# Changing a minibinder against a GGDEF domain-containing protein

The surface this binder covers is formed mainly by two helices and their neighboring loops on a GGDEF domain-containing protein from Campylobacterales. Isoleucines, leucines and a phenylalanine sit there alongside charged and polar residues. The 94-residue minibinder faces them with its third and fourth helices.

Target sequence: MATEFFPLESLHALIAHHIALIDRFDPYASQEFSLLFLKLDNFDNMELKKSIQIIFRDSDIIFNYGDNYIILLPKTDWNGAFELLSGLQEFLDQKLQDSIVTYPDDGESADELLANFKKVVKKSYGIDLKI

Starting binder: MSEEDRRSLEEGRRLLRELAGGNERLLRGIEEFMEIMIRLARGELSIEQTVQMVFAHFRSFKQANPDNPEAVREVIRAMWLLFVEIAERLKARQ

Here is the predicted structure of the unmutated complex.
């Protein structure tokens, strides 16, 4: 279970670090990871936080973005991230947009990946992420 | 399984069955969910495995009960709350 929430200021550095680890330890495995944006409305904040902490793994990294969340999902391709999002929709009975980008297909550097993440979130929710 | 877990499962099952109001398809889905929760409480499933099983169960539960969307929503929320209660207690024991 994910037990810690990270400051948004560390997002770029953590992505860059994760890419460096992949390059060093898994160059032949073609390891992927995903970024996911969760816009969650109409929920009690305490109940939602407990649910988030149970749904996501200890290796997942959760960033607060106001009342919303950005989540880094190690070893998770686009389909894996979509399945987590789909499960959340079943529990929450709320339509969630698939605001997902995946390394390396959507960017091979932290800058490129985050630029594409901004585009996807803007398209999905009309939000201009300040990341 | 702790005695507190057993009590939570018994009370949760009772409350879920009350929400079903005698509807056989809802009751079947509730009993299937309770089997997952019992396995979790016995340590036969990890929390991560259980999240995936519960999400899959919610999908099946909705599909089996297409004419009862309000009851399905109420039951799913109650199911989730029971899962959270058991999972939090398991995490605290680690």
């Amino acid at each position: 279970m994910a037990t810690e929430f990270f400051p948004l200021e560390s997002l770029h550095a953590l992505i860059a670090h994760h890419i460096a680890l992949i390059d060093r330890f898994d160059p032949y495995a073609s390891q992927e990871f995903s970024l996911l944006f969760l816009k969650l409305d109409n929920f009690d904040n305490m109940e939602l936080k407990k649910s988030i902490q149970i749904i996501f793994r200890d290796s997942d990294i959760i960033f607060n973005y106001g009342d919303n969340y950005i989540i880094l999902l190690p070893k998770t391709d686009w389909n894996g991230a979509f399945e987590l999002l789909s499960g959340l929709q079943e529990f929450l009975d709320q339509k969630l947009q698939d605001s997902i980008v995946t390394y390396p297909d959507d960017g091979e550097s932290a800058d490129e990946l985050l630029a594409n993440f901004k585009k996807v979130v803007k398209k999905s929710y009309g939000i201009d992420l300040k990341i | 399984m702790s005695e507190e877990d057993r009590r939570s499962l018994e009370e949760g099952r009772r409350l879920l069955r009350e929400l079903a109001g005698g509807n056989e398809r809802l009751l079947r889905g509730i009993e299937e969910f309770m089997e997952i929760m019992i396995r979790l409480a016995r340590g036969e499933l990890s929390i991560e495995q259980t999240v995936q099983m519960v999400f899959a169960h919610f999908r099946s539960f909705k599909q089996a009960n297409p004419d009862n969307p309000e009851a399905v929503r109420e039951v799913i929320r109650a199911m989730w709350l029971l899962f959270v209660e058991i999972a939090e207690r398991l995490k605290a024991r680690q």

All structures and effects here are computed rather than measured, so real binding may differ. Each mutant is made from, and compared with, the current lead, which at first is the starting binder.

## F55->M

Binder F55, on helix 3, rests against target I55 and G87. With F55->M, predicted binding is worse than the current lead's, and the change is dropped. Methionine reaches the same two residues, which suggests that a flexible chain fills this space less well than a broad, flat ring.

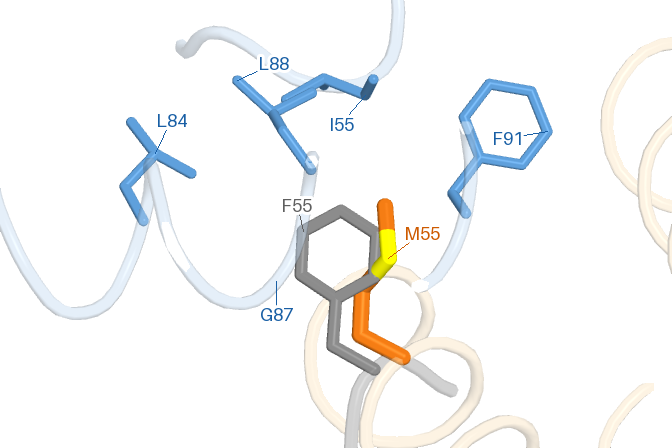
F55->M, with the old side chain in gray, the new one in orange, and target I55, L84, G87, L88 and F91 in blue. Throughout, dashed lines are the polar contacts of just the one model drawn; the discussion ignores those that don't recur across predictions.

## F55->R

The same ring, lying against target I55 and G87, now gives way to arginine. Swap in F55->R and the binder is expected to end up far weaker. The model cannot place it reliably on the target, plausibly because burying a charge among nonpolar groups is costly. F55 stays.

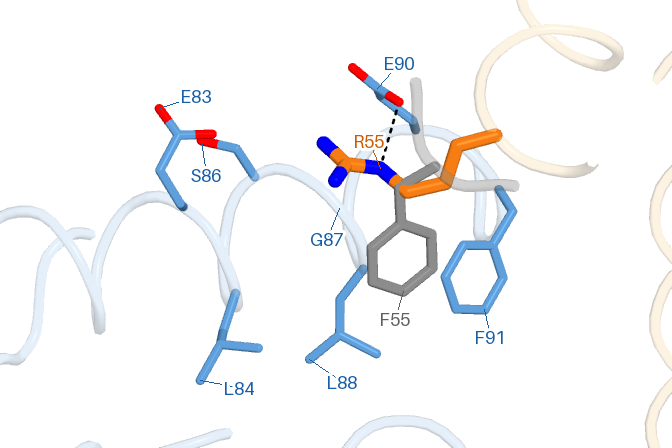
F55->R, shown with target residues including L84, G87, L88, E90 and F91.

## R73->A

On helix 4, binder R73 forms a salt bridge with target D93. From what the model says, R73->A likely has little effect on binding. Alanine only grazes D93, so the charge pair appears dispensable, as salt bridges exposed to water often are. The current lead stands.

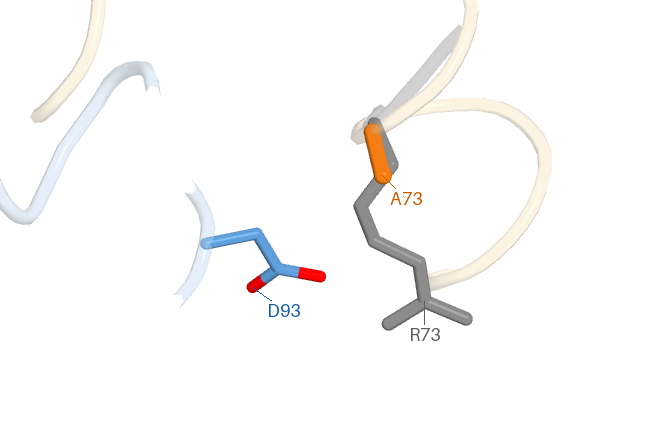
R73->A beside target D93.

## F58->L

Binder F58, on helix 3, leans on target F91. With F58->L, the binder is predicted to grip the target better, and this mutant becomes the current lead. Leucine keeps the F91 contact and also touches target E90. A smaller, branched side chain may fit beside the target's ring more comfortably than a second ring does.

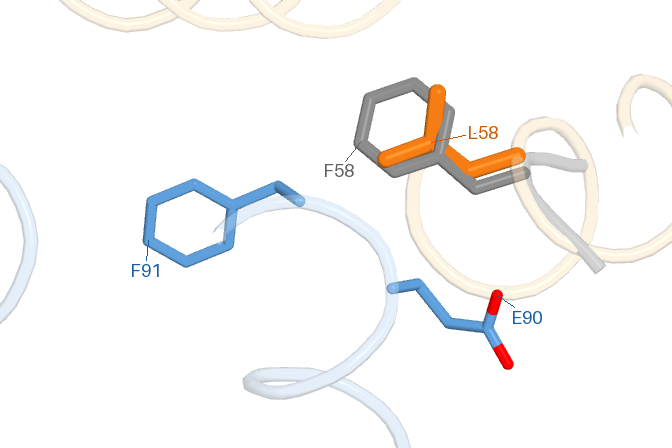
F58->L with target E90 and F91.

## A87->R

The methyl group of binder A87, on helix 4, sits against target I54. Carrying A87->R, the binder forms a modelled interaction far weaker than the current lead's. No trustworthy bound arrangement emerges. A long, charged side chain probably cannot fit where the helix runs so close to isoleucine, and A87 is kept.

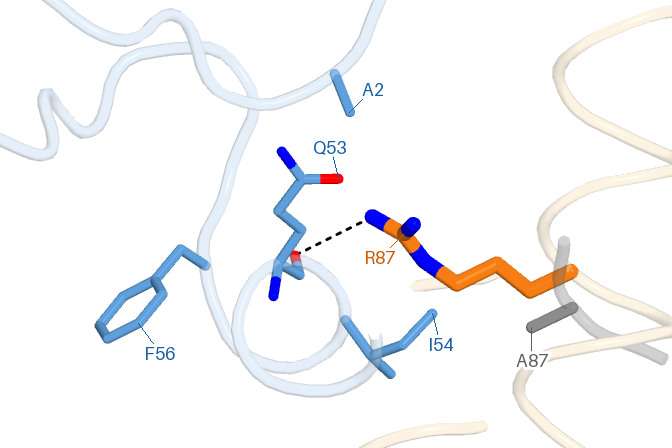
A87->R with target A2, Q53, I54 and F56.

## R59->H

Binder R59, on helix 3, lies along target E90. The predicted outcome for R59->H is essentially no change in affinity. Histidine stays against E90 and forms a hydrogen bond to it, which may simply replace bonds to water. The change is not carried forward.

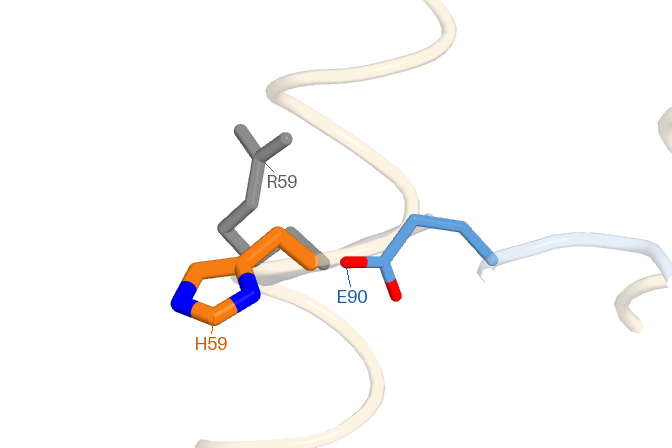
R59->H next to target E90.

## K62->R

Binder K62, on helix 3, rests on target E90, pairs with its charge and hydrogen-bonds to its backbone. Set against the current lead, K62->R is computed to be about equivalent. Arginine keeps both polar links and adds a salt bridge to target D93, apparently for little net benefit. Lysine remains.

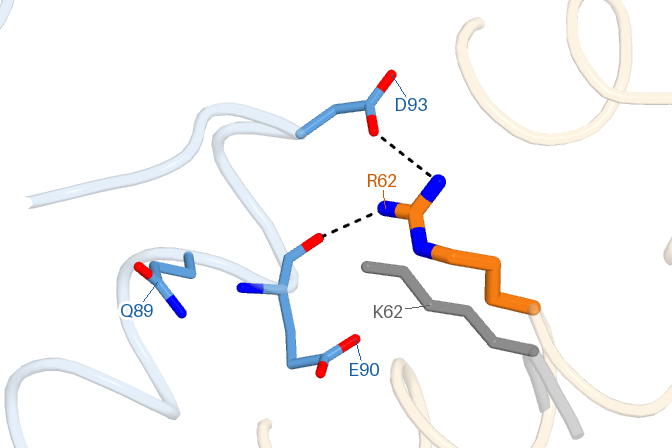
K62->R with target Q89, E90 and D93.

## E48->N

Early in helix 3, binder E48 touches target R57. Swap in E48->N and the mutant is expected to bind much like the current lead, which stays in place. Asparagine hardly reaches R57, suggesting that neither this contact nor the negative charge contributes much.

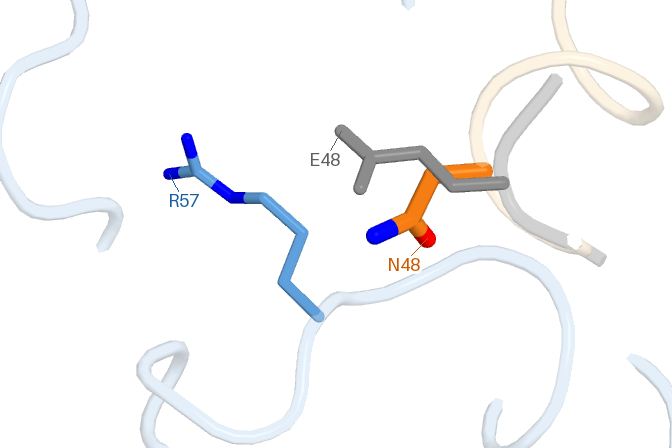
E48->N beside target R57.

## L81->I and K91->E

Both changes fall on helix 4. Binder L81 contacts target E47, while binder K91 lies against target I54 and hydrogen-bonds to the backbone of target Q53. According to the model, the pair likely leaves binding about where it is, and neither is kept.

The new isoleucine only brushes E47, and the glutamate contacts target M1. The original contacts may be minor, though opposing effects of the two changes could also cancel.

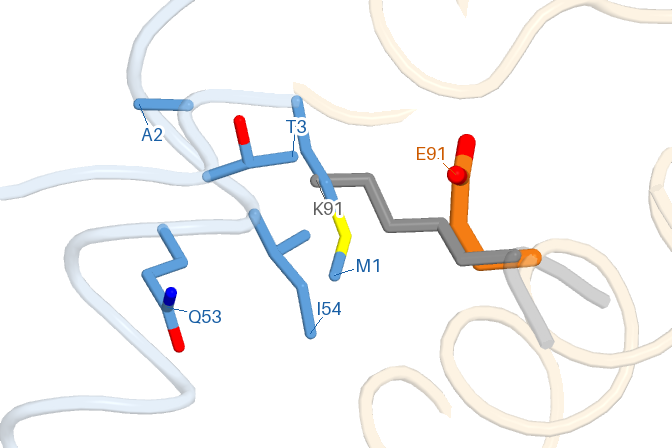
K91->E with target M1, A2, T3, Q53 and I54.

## I47->G

Binder I47, on helix 3, makes only glancing contact with target I54. With I47->G, the predicted grip is worse, so isoleucine stays. Glycine has no consistent target contact, but so small a loss hardly explains the result. Glycine tends to destabilize helices, and removing the side chain may also loosen the binder's own packing.

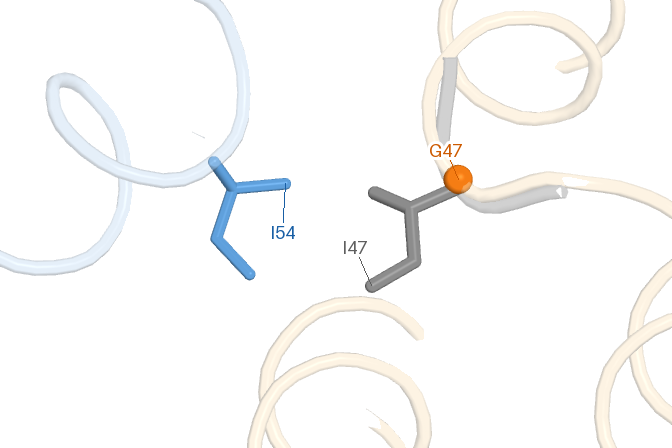
I47->G near target I54.

## R59->K

Binder R59, still lying against target E90, now becomes lysine. Carrying R59->K, the binder forms a computed interaction that roughly matches the current lead's, and arginine is retained. Lysine touches E90 too. Together with the histidine mutant, this suggests a position that accepts several polar side chains.

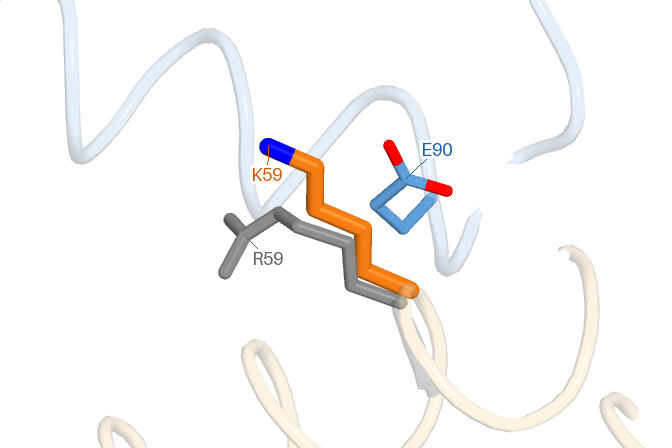
R59->K beside target E90.

## W80->A

Binder W80, on helix 4, hydrogen-bonds to target S51 and presses against S51, I55 and F91. For W80->A, the prediction is a gain of affinity, making this mutant the current lead.

Alanine keeps only the F91 contact, but other side chains find new partners. Binder V54 and F83 now reach target F91, and binder F55 reaches target L88, while binder R59 leaves target E90. The likely explanation is that the bulky tryptophan holds its neighbors off the surface. A residue can look well connected and still obstruct a closer fit.

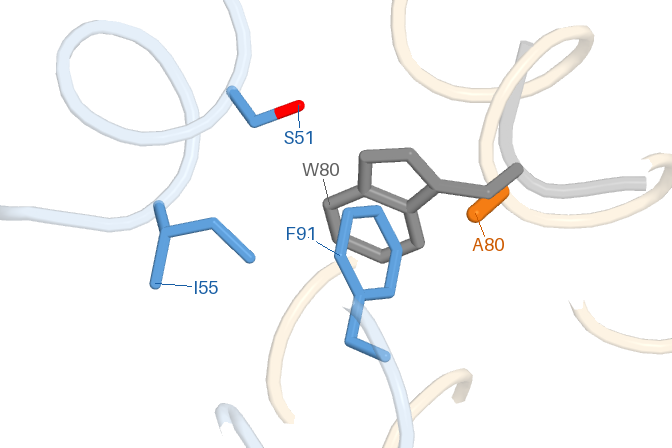
W80->A with target S51, I55 and F91.

## K62->R alongside A80

In the current lead, binder K62 touches target E90 and forms a salt bridge with it. The computed comparison for K62->R again comes out about even. Arginine bridges to both E90 and D93 on the target and hydrogen-bonds to the E90 backbone. Those extra links may only repay the cost of shedding water, and K62 stays.

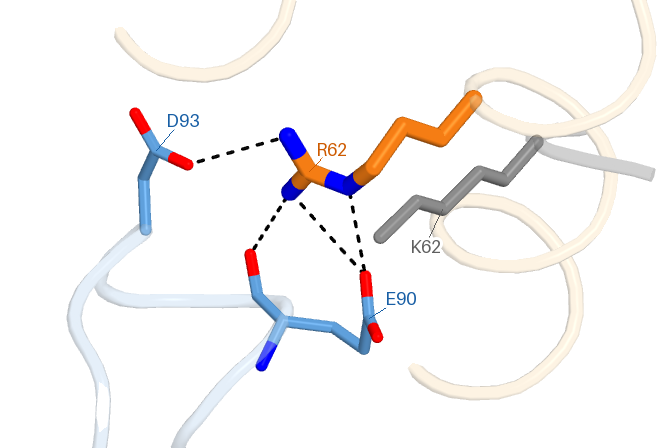
K62->R with target E90 and D93.

## R73->S

Binder R73 now rests against target D93 as well as pairing with its charge. Swap in R73->S and predicted binding ends up much like the current lead's, so the change is not adopted.

Serine hydrogen-bonds to D93. Elsewhere, binder A80 gains target L48, binder L81 gains target E47 and L48, and binder E88 loses its packing against target K50. As the alanine mutant also suggests, position 73 seems not to need a charge.

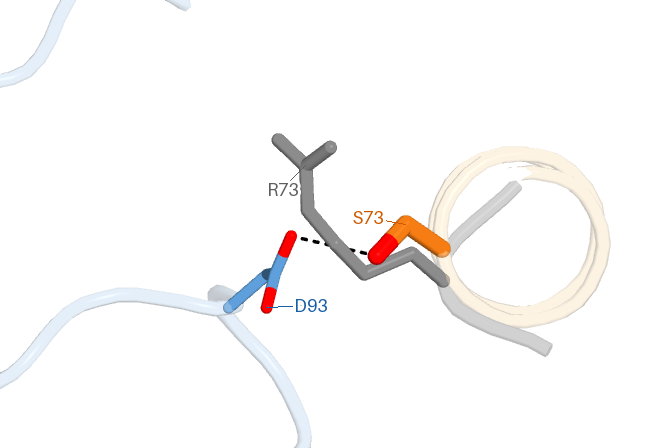
R73->S next to target D93.

## L90->Q

Binder L90, on helix 4, has no lasting contact with the target. The model indicates that L90->Q likely makes little difference to binding. Glutamine finds no steady partner either, consistent with a position outside the interface. Leucine is retained.

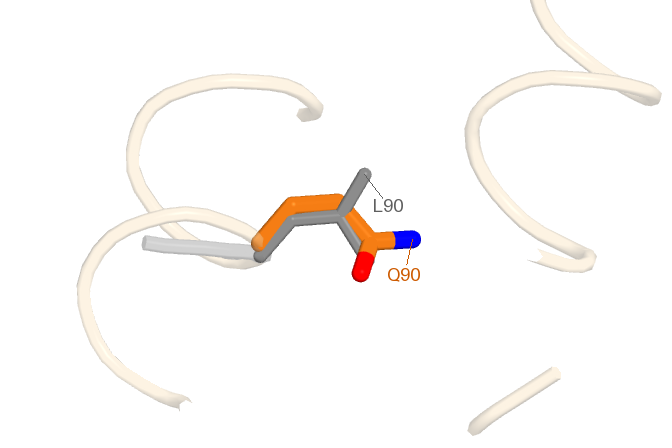
L90->Q, with no target residue close enough to be drawn.

## I86->V

Binder I86, also on helix 4, likewise lacks a regular target contact. With I86->V, the modelled grip is about the same, and the current lead is unchanged. Valine stays off the target too. Binder L81 picks up target E47, seemingly too small an adjustment to matter.

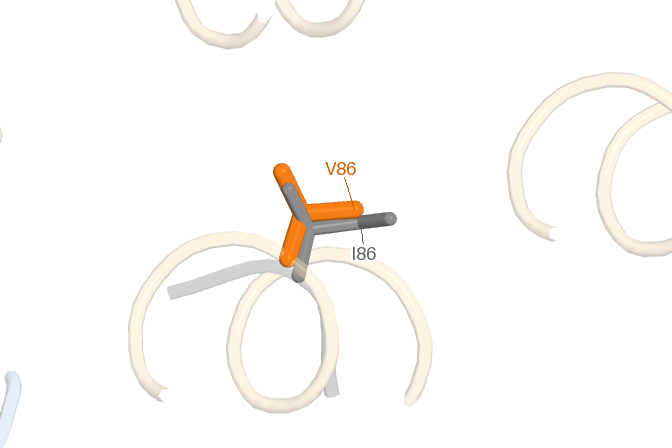
I86->V, with no target residue near enough to appear.

## S8->T and E88->L

Binder S8, on helix 1, makes no steady contact, while binder E88, on helix 4, lies against target K50 and forms a salt bridge with it. Carrying S8->T and E88->L, the binder forms a predicted interaction stronger than the current lead's, and both changes are kept.

Threonine remains off the interface. The new leucine nestles against target K50, Q53 and I54, and binder L81 gains target E47 and L48. Lysine and glutamine have carbon stems that can support nonpolar packing, which may be worth more here than the salt bridge. Neither change is tested alone, however, so the gain belongs to the pair.

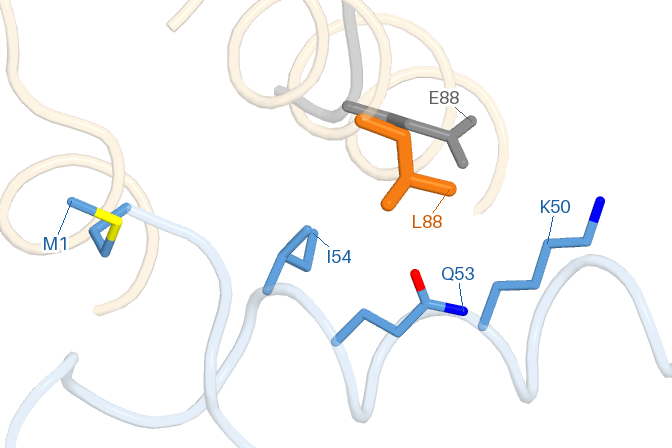
E88->L with target M1, K50, Q53 and I54.

## S8->T, F58->L, W80->A and E88->L together

The best design carries these four changes and is predicted to bind far better than the starting binder, with a confidently modelled interface.

Final binder: MSEEDRRTLEEGRRLLRELAGGNERLLRGIEEFMEIMIRLARGELSIEQTVQMVFAHLRSFKQANPDNPEAVREVIRAMALLFVEIALRLKARQ

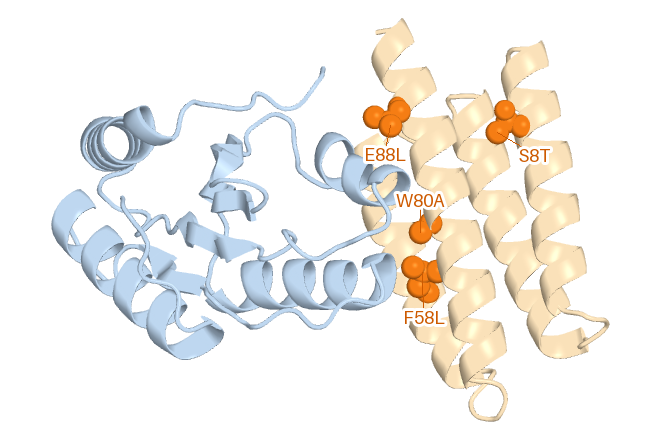
The whole final complex, with the target in pale blue, the binder in pale orange and the side chains that differ from the start as orange spheres.

## What this target wants from a binder

The predictions favor a close, nonpolar fit around target I54, I55 and F91. Binder V54, F55, L58, A80, F83 and V84 gather around F91, binder V51 and F55 cover I55, and binder F83, A87 and L88 cover I54.

Within that patch, size and shape appear to matter. Binder position 55 does best with phenylalanine among the residues tried, whereas 58 favors leucine over phenylalanine and 80 favors alanine over tryptophan. Alanine suits position 87, and leucine at 88 is favored at least in company with T8.

The polar contacts are more forgiving. Binder positions 48, 59, 62 and 73 tolerate the replacements tried, and extra hydrogen bonds or salt bridges to target E90 and D93 bring no clear predicted gain. What the predictions argue against is arginine at binder position 55 or 87, glycine at 47 in helix 3, and a bulky ring at 80, where a small side chain appears to let its neighbors settle onto the target.